Interviewer: What is the target, and where does the binder sit on it?

Designer: It is a DUF5926 domain-containing protein from Frankiales, possibly just one domain of it. The site takes in a face of its sheet, neighbouring loops and the C-terminal strand. All structures and changes in binding here are predictions, not measurements.

Interviewer: The target sequence is: MTSAYWCRMKERTHLRWVLPEAEDELLDALARLSVDRGLGLGPETRYVGSFRAHGLLVPVWDAPLDREAEAMEEPAVALRARLDEALATDQPLTAEQRRARSGLLSRQLTLN

The starting design, an 89-residue minibinder, is: GPDDLTVTVTLNNMSDFILANVEVESPSGSTVEAELFIYFEEDDTDNTRTQTATVEIDGVTYELTFVFTREPGSVSAEDIDVELRIREA

Folding the sequences together gives this model.
Amino acid sequence: MTSAYWCRMKERTHLRWVLPEAEDELLDALARLSVDRGLGLGPETRYVGSFRAHGLLVPVWDAPLDREAEAMEEPAVALRARLDEALATDQPLTAEQRRARSGLLSRQLTLN
Amino acid sequence: GPDDLTVTVTLNNMSDFILANVEVESPSGSTVEAELFIYFEEDDTDNTRTQTATVEIDGVTYELTFVFTREPGSVSAEDIDVELRIREA
């Protein structure tokens, strides 16, 4: 587990996990897990999407406002293992997985 | 001055909103970041959201005003037009 943190949004809190792998490596893996419902971080959590920061992909979950960080340790270890398995997979993405992958793409604009 | 800043906005689709990561770079190479949360429902009749971020870079405070305009009915970051105005606060 490299990094996890909380931020507050509405009536739930967000857990952000800065993953060390490059965006291109992670997009396929996250797409595979998204389709298989493998992105869970434990009871009452929900994967809400990913954003890009400094060339890294950062998945985000919402969780109950009072969820303690210690309660997230075991689910995070389990998710890391599922990510490692998905990263090792060399089968082509299915059509459903390709659609999930497209939803993870970000759009960058330069203004001013 | 406001015209000297480079502002990069990265729009990310989230399940219930669009996350905008804002990076401001000065001519000196200094950077600062901000986040904006953009909420649209498919059936909203107002297709515009105006949001402001305040940043300090190189000792100067700037107010960035963003106007996000969507294609009617779309909740996708792909369909957002972004306008920006900057003033020195």

How do they meet?

Designer: The binder's first strand pairs with the target's C-terminal strand, with binder Val7, Val9 and Leu11 making backbone hydrogen bonds to target Leu111, Leu109 and Arg107. The following binder loop, from Met14 to Phe17, lies across the target's sheet. Each variant is compared with the parent sequence, meaning the best design up to that point.

Interviewer: Is the variant with Val7Gln, Thr10Ser and Ala77Ser predicted to bind more strongly?

Designer: No, it appears to bind far more weakly. In the parent, Val7 pairs with target Leu111, Thr10 hydrogen-bonds to target Gln108, and the backbone of Ala77 bonds to target Arg107. The variant has no reliable docked position. Removing two beta-branched residues, which favour strands, may loosen the pairing, but no single swap can be blamed.

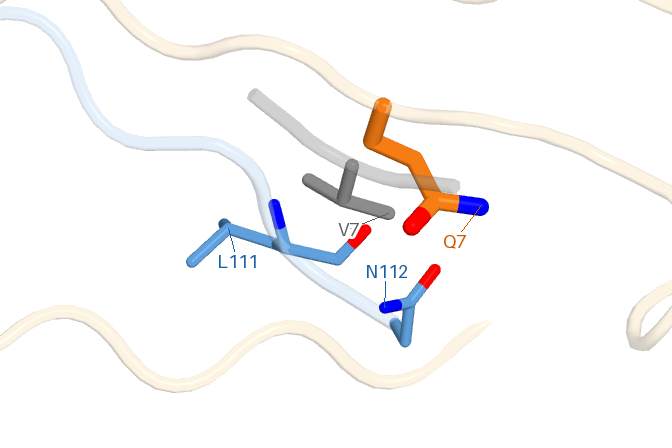
Val7Gln beside target Leu111 and Asn112, with the old side chain gray, the new one orange and the target's residues blue. Each close-up shows one of several predicted models, with close polar atoms joined by dashes; only those that persist from model to model count as bonds in the text.

Interviewer: Does Tyr39Asp reduce binding?

Designer: No, predicted binding holds. Tyr39, in a binder loop, rests against target Lys10, while the shorter aspartate only grazes it. The ring seems dispensable, though the opposite charge brings no evident gain, so tyrosine stays.

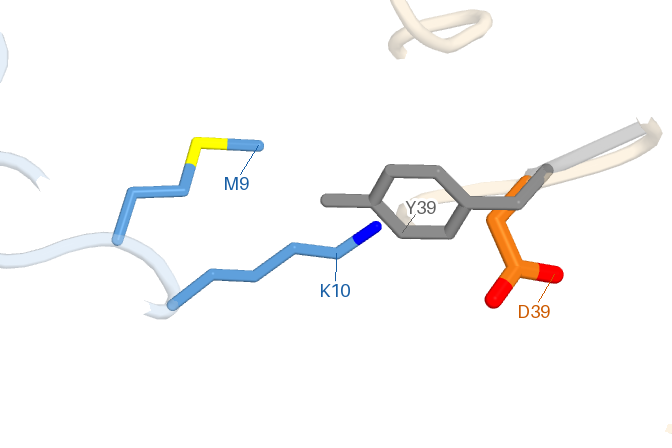
Tyr39Asp near target Met9 and Lys10.

Interviewer: Does Leu11Arg make the binder less effective?

Designer: Yes, far less effective in the prediction. Leu11 pairs through its backbone with target Arg107, and with arginine there the complex no longer takes a dependable shape. Arginine could make the same backbone bond, so the trouble probably lies in putting a long, charged side chain where a hydrophobic one fits.

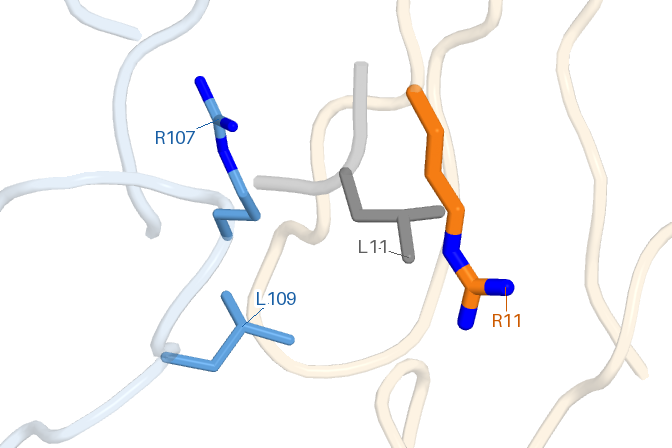
Leu11Arg beside target Arg107 and Leu109.

Interviewer: Compared with the parent sequence, does Ala77Ile improve binding?

Designer: Yes, predicted binding improves. Alanine in this loop offers a backbone hydrogen bond to target Arg107. Isoleucine keeps it and also presses against target Ser106 and Arg107, plausibly covering surface that a methyl group cannot reach. Elsewhere, binder Asn12 gains a hydrogen bond to target Arg52, and binder Phe66 settles against target Leu111. This variant becomes the parent sequence.

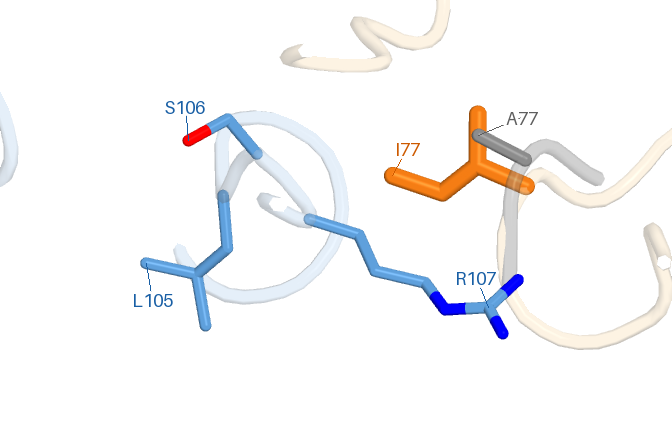
Ala77Ile beside target Leu105, Ser106 and Arg107.

Interviewer: Should Phe17Thr be carried forward?

Designer: No, it is predicted to undermine binding badly. The Phe17 ring lies against target His14, whereas threonine makes no lasting contact with the target. A small polar side chain probably cannot replace that broad, flat surface.

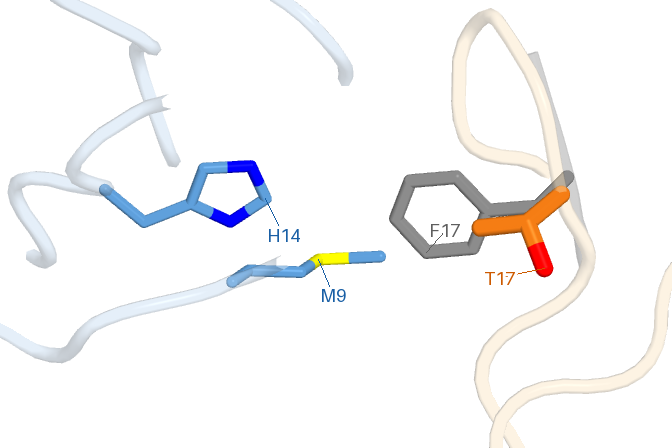
Phe17Thr near target Met9 and His14.

Interviewer: Suppose Thr6Ala, Asn13Ser and Met14Glu were present. Would this be a poorer binder?

Designer: Yes, a much poorer one is expected. Thr6 only brushes target Thr110 and Leu111, and Asn13 brushes target Gly103, but Met14 nestles against target Val48, Gly49, Ser50 and Val60. The variant finds no convincing placement. Burying glutamate's charge on that largely nonpolar patch is the likeliest cause, although the three swaps are not separated.

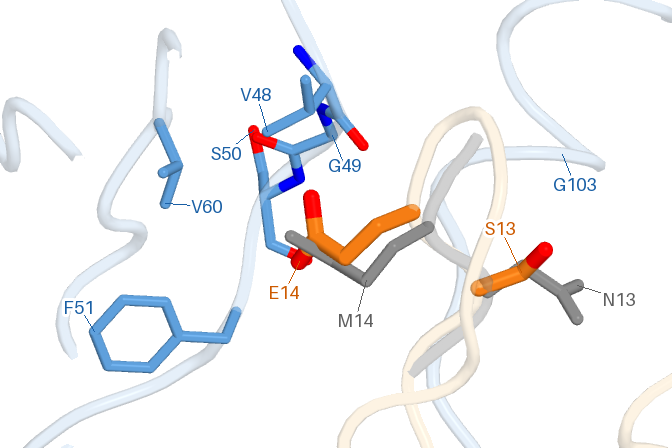
Met14Glu and Asn13Ser, laid onto the earlier design's pose, near target Val48, Gly49, Ser50, Phe51, Val60 and Gly103.

Interviewer: Is the Ser15Thr variant predicted to bind more strongly?

Designer: No, it appears comparable. Loop residue Ser15 pairs backbone to backbone with target Val48, leans against it, and hydrogen-bonds to target Arg46. Threonine keeps the Val48 contacts and trades the Arg46 bond for another to the Val48 backbone. Either small hydroxyl side chain seems to serve, and serine stays.

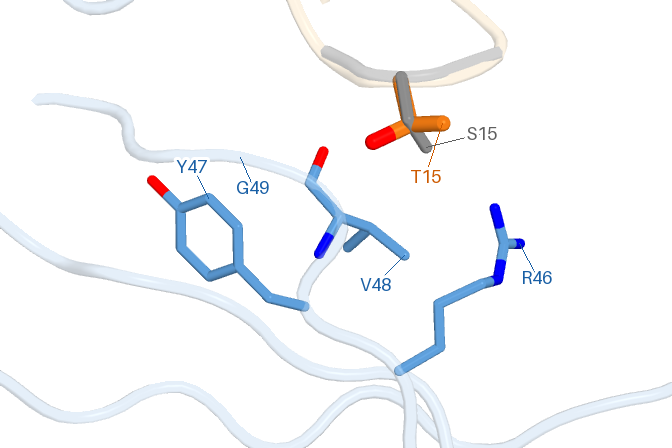
Ser15Thr beside target Arg46, Tyr47, Val48 and Gly49.

Interviewer: Does Asn21Thr reduce binding?

Designer: No, it increases predicted binding, and the swap joins the parent sequence. Both residues, on the binder's second strand, only skim target Phe51 and Arg52, so the contacts don't explain the gain. Threonine suits strands better than asparagine does and may steady the binder's own sheet.

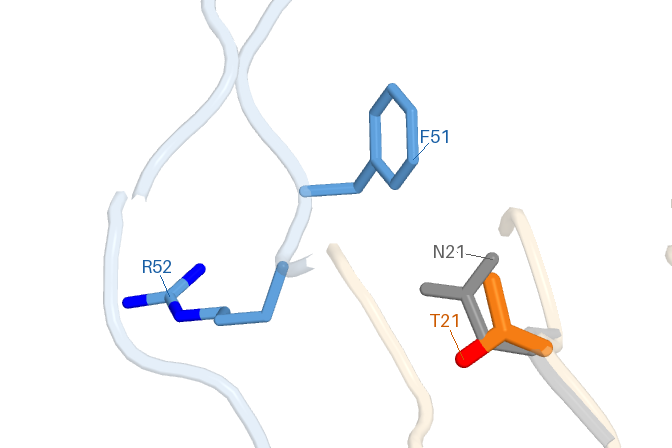
Asn21Thr near target Phe51 and Arg52.

Interviewer: Does Ser15Asp make the binder less effective?

Designer: Yes, the modelled binder is far less effective. Serine's contacts with target Val48 and Arg46 give way to an uncertain pose. Aspartate might look like a partner for Arg46, but binder Asp16 already forms that salt bridge. Since threonine is tolerated, the likely problem is a carboxylate pressed against Val48, unable to donate a hydrogen bond and next to another negative charge.

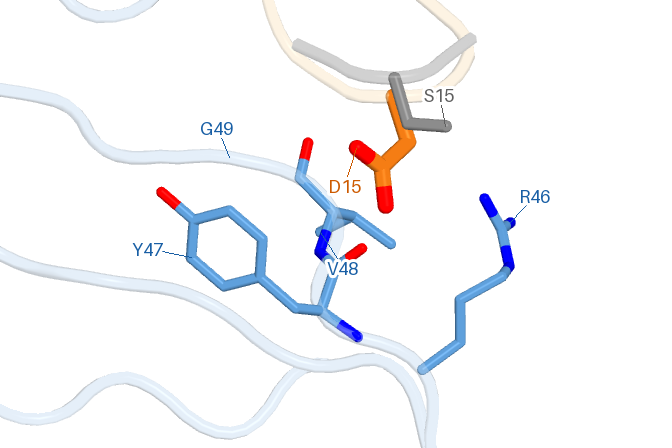
Ser15Asp, laid onto the earlier design's pose, beside target Arg46, Tyr47, Val48 and Gly49.

Interviewer: Against the parent sequence, does Phe66Tyr improve binding?

Designer: No, predicted binding declines sharply. Phe66, on the binder's fifth strand, touches target Leu111, and the tyrosine variant cannot be placed with confidence. The only addition is a hydroxyl, which suggests a snug, oily setting with no room or hydrogen-bond partner for it.

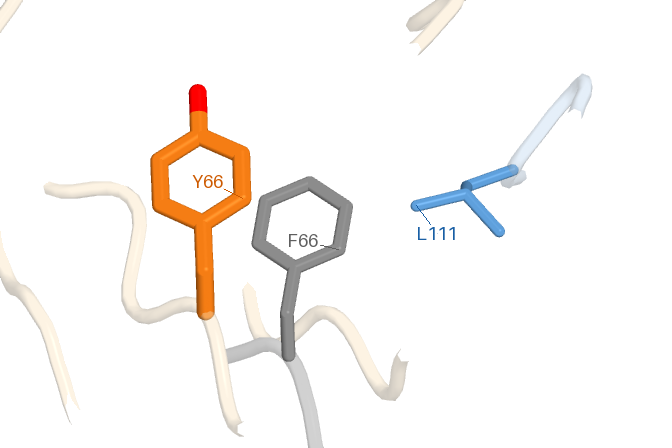
Phe66Tyr beside target Leu111.

Interviewer: Should Glu25Lys be carried forward?

Designer: It is optional, as predicted binding seems unaffected. Neither residue at this second-strand position keeps in contact with the target, which probably explains why reversing the charge matters so little. The parent keeps glutamate.

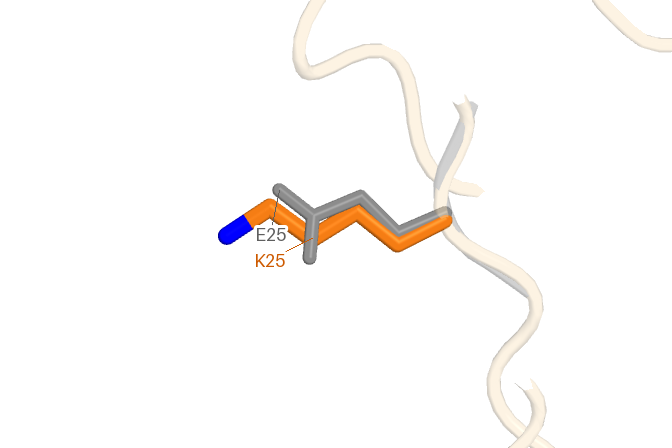
Glu25Lys, with no target residue close enough to be drawn.

Interviewer: Suppose Leu11Asp, Asp16Gln and Phe37Trp were present. Would this be a poorer binder?

Designer: Yes, far poorer by prediction. In the parent, Leu11 pairs with target Arg107, Asp16 makes a salt bridge with target Arg46, and Phe37 lightly touches target Arg16. No trustworthy complex emerges for the variant. It puts a charge at position 11, removes the salt bridge's charge and enlarges a ring, and any of these could contribute.

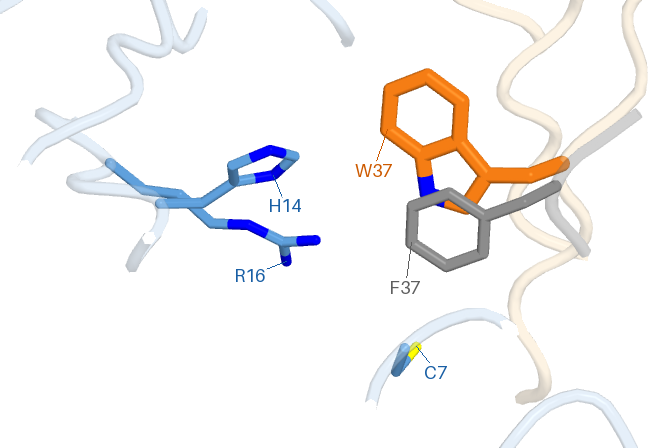
Phe37Trp, laid onto the earlier design's pose, near target Cys7, His14 and Arg16.

Interviewer: Is the Phe17Ile variant predicted to bind more strongly?

Designer: No, it appears far weaker. Phenylalanine sits against target His14, but with isoleucine the docking becomes uncertain. Taken with the threonine result, this suggests that being hydrophobic is not enough. The spot probably needs the ring's reach and flatness, or the loop may dislike the beta branch both replacements share.

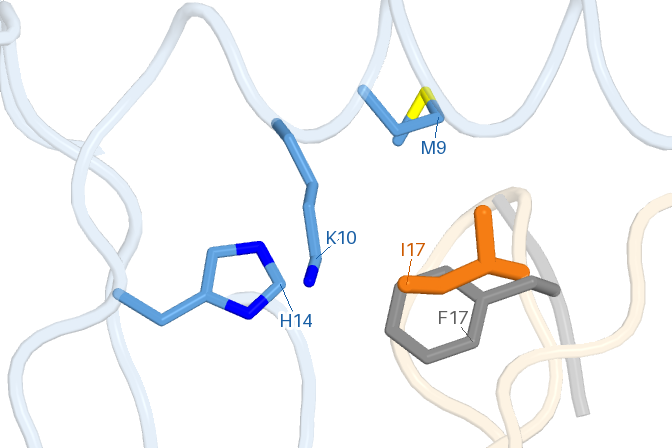
Phe17Ile near target Met9, Lys10 and His14.

Interviewer: Do Met14Phe, Ser76Asp and Arg85Lys together reduce binding?

Designer: No, they increase predicted binding, and all three enter the parent sequence. Phe14 keeps methionine's contacts with target Val48, Gly49, Ser50 and Val60, and also reaches target Phe51. Binder Asn12 now leans on target Ser50, while binder Ser15 exchanges its bond to target Arg46 for one to the Val48 backbone. Positions 76 and 85 have no stable target contact before or after. A ring covering more of the nonpolar patch is a plausible explanation, but no variant isolates it.

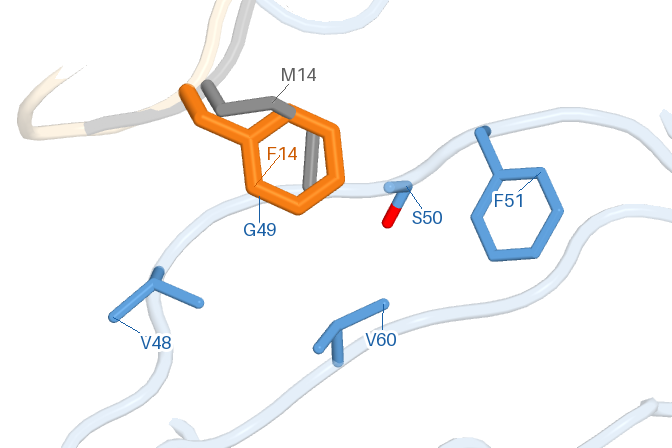
Met14Phe beside target Val48, Gly49, Ser50, Phe51 and Val60.

Interviewer: Does Leu11Lys make the binder less effective?

Designer: Yes, it is predicted to be far less effective. Leucine supports the pairing with target Arg107, while lysine leaves no well-defined complex. Arginine fares the same way, as does aspartate among other swaps, so the position probably needs hydrophobic packing that a charge of either sign would upset.

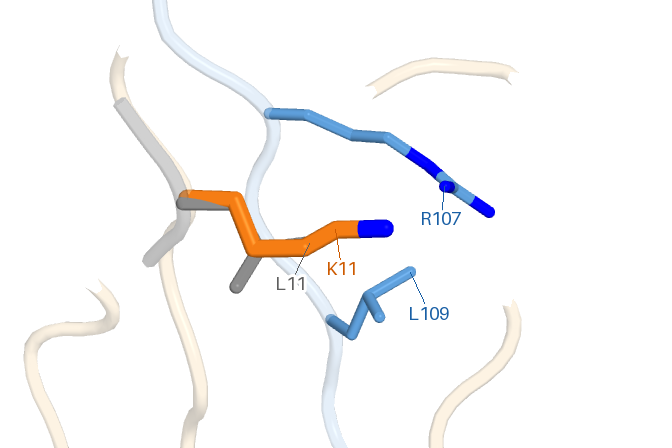
Leu11Lys, laid onto the earlier design's pose, beside target Arg107 and Leu109.

Interviewer: Compared with the parent sequence, does Asp79Gln improve binding?

Designer: No, predicted binding is on a par. Asp79, in a binder loop, just grazes target Arg107, and glutamine loses even that. Such a glancing contact seems to contribute little, despite the opposite charges. Aspartate stays.

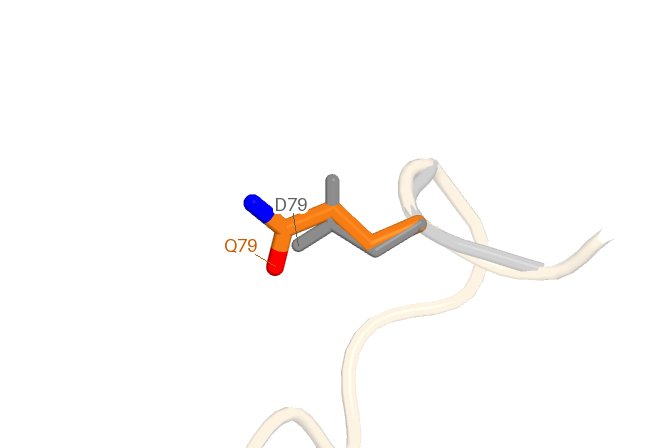
Asp79Gln, with no target residue close enough to be drawn.

Interviewer: Should Leu5Lys be carried forward?

Designer: No, it is expected to undermine binding severely. Leu5, just before the first strand, makes a backbone hydrogen bond to target Asn112, and the lysine variant has no secure pose. That bond alone doesn't explain the loss. Leucine's side chain may tuck in and hold this end of the binder in place.

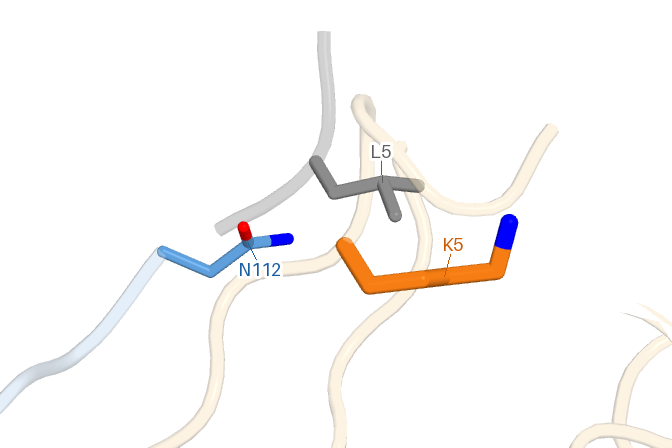
Leu5Lys beside target Asn112.

Interviewer: Which design comes out best?

Designer: The one carrying Met14Phe, Asn21Thr, Ser76Asp, Ala77Ile and Arg85Lys. It is predicted to bind far better than the starting design, with a confidently modelled interface.

Its sequence is: GPDDLTVTVTLNNFSDFILATVEVESPSGSTVEAELFIYFEEDDTDNTRTQTATVEIDGVTYELTFVFTREPGSVDIEDIDVELKIREA

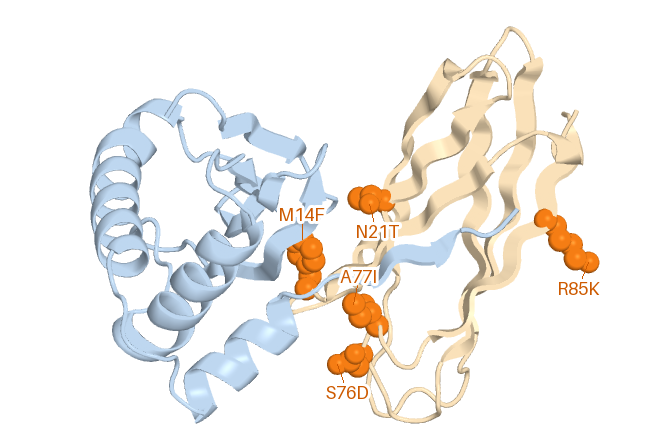
The whole final complex, with the target pale blue, the binder pale orange and the side chains that differ from the start as orange spheres.

Interviewer: What does this target want from a binder?

Designer: The predictions favour a strand that pairs with target Arg107, Leu109 and Leu111, backed by hydrophobic side chains. On the binder, that means keeping leucine at 5 and 11, valine at 7 and 9, and phenylalanine at 66, with isoleucine at 77 to cover target Ser106 and Arg107.

Across the target's sheet, they favour a large nonpolar residue at binder position 14, serine or threonine at 15, and phenylalanine at 17 against target His14. Threonine is preferred to asparagine at 21. Binder Asp16 keeps its salt bridge with target Arg46, though its value is never tested alone, while positions 25, 39 and 79 tolerate the swaps tried.

The things to avoid are charges at binder positions 5, 11, 15 and probably 14, a hydroxyl on the ring at 66, and a small or branched substitute for the ring at 17.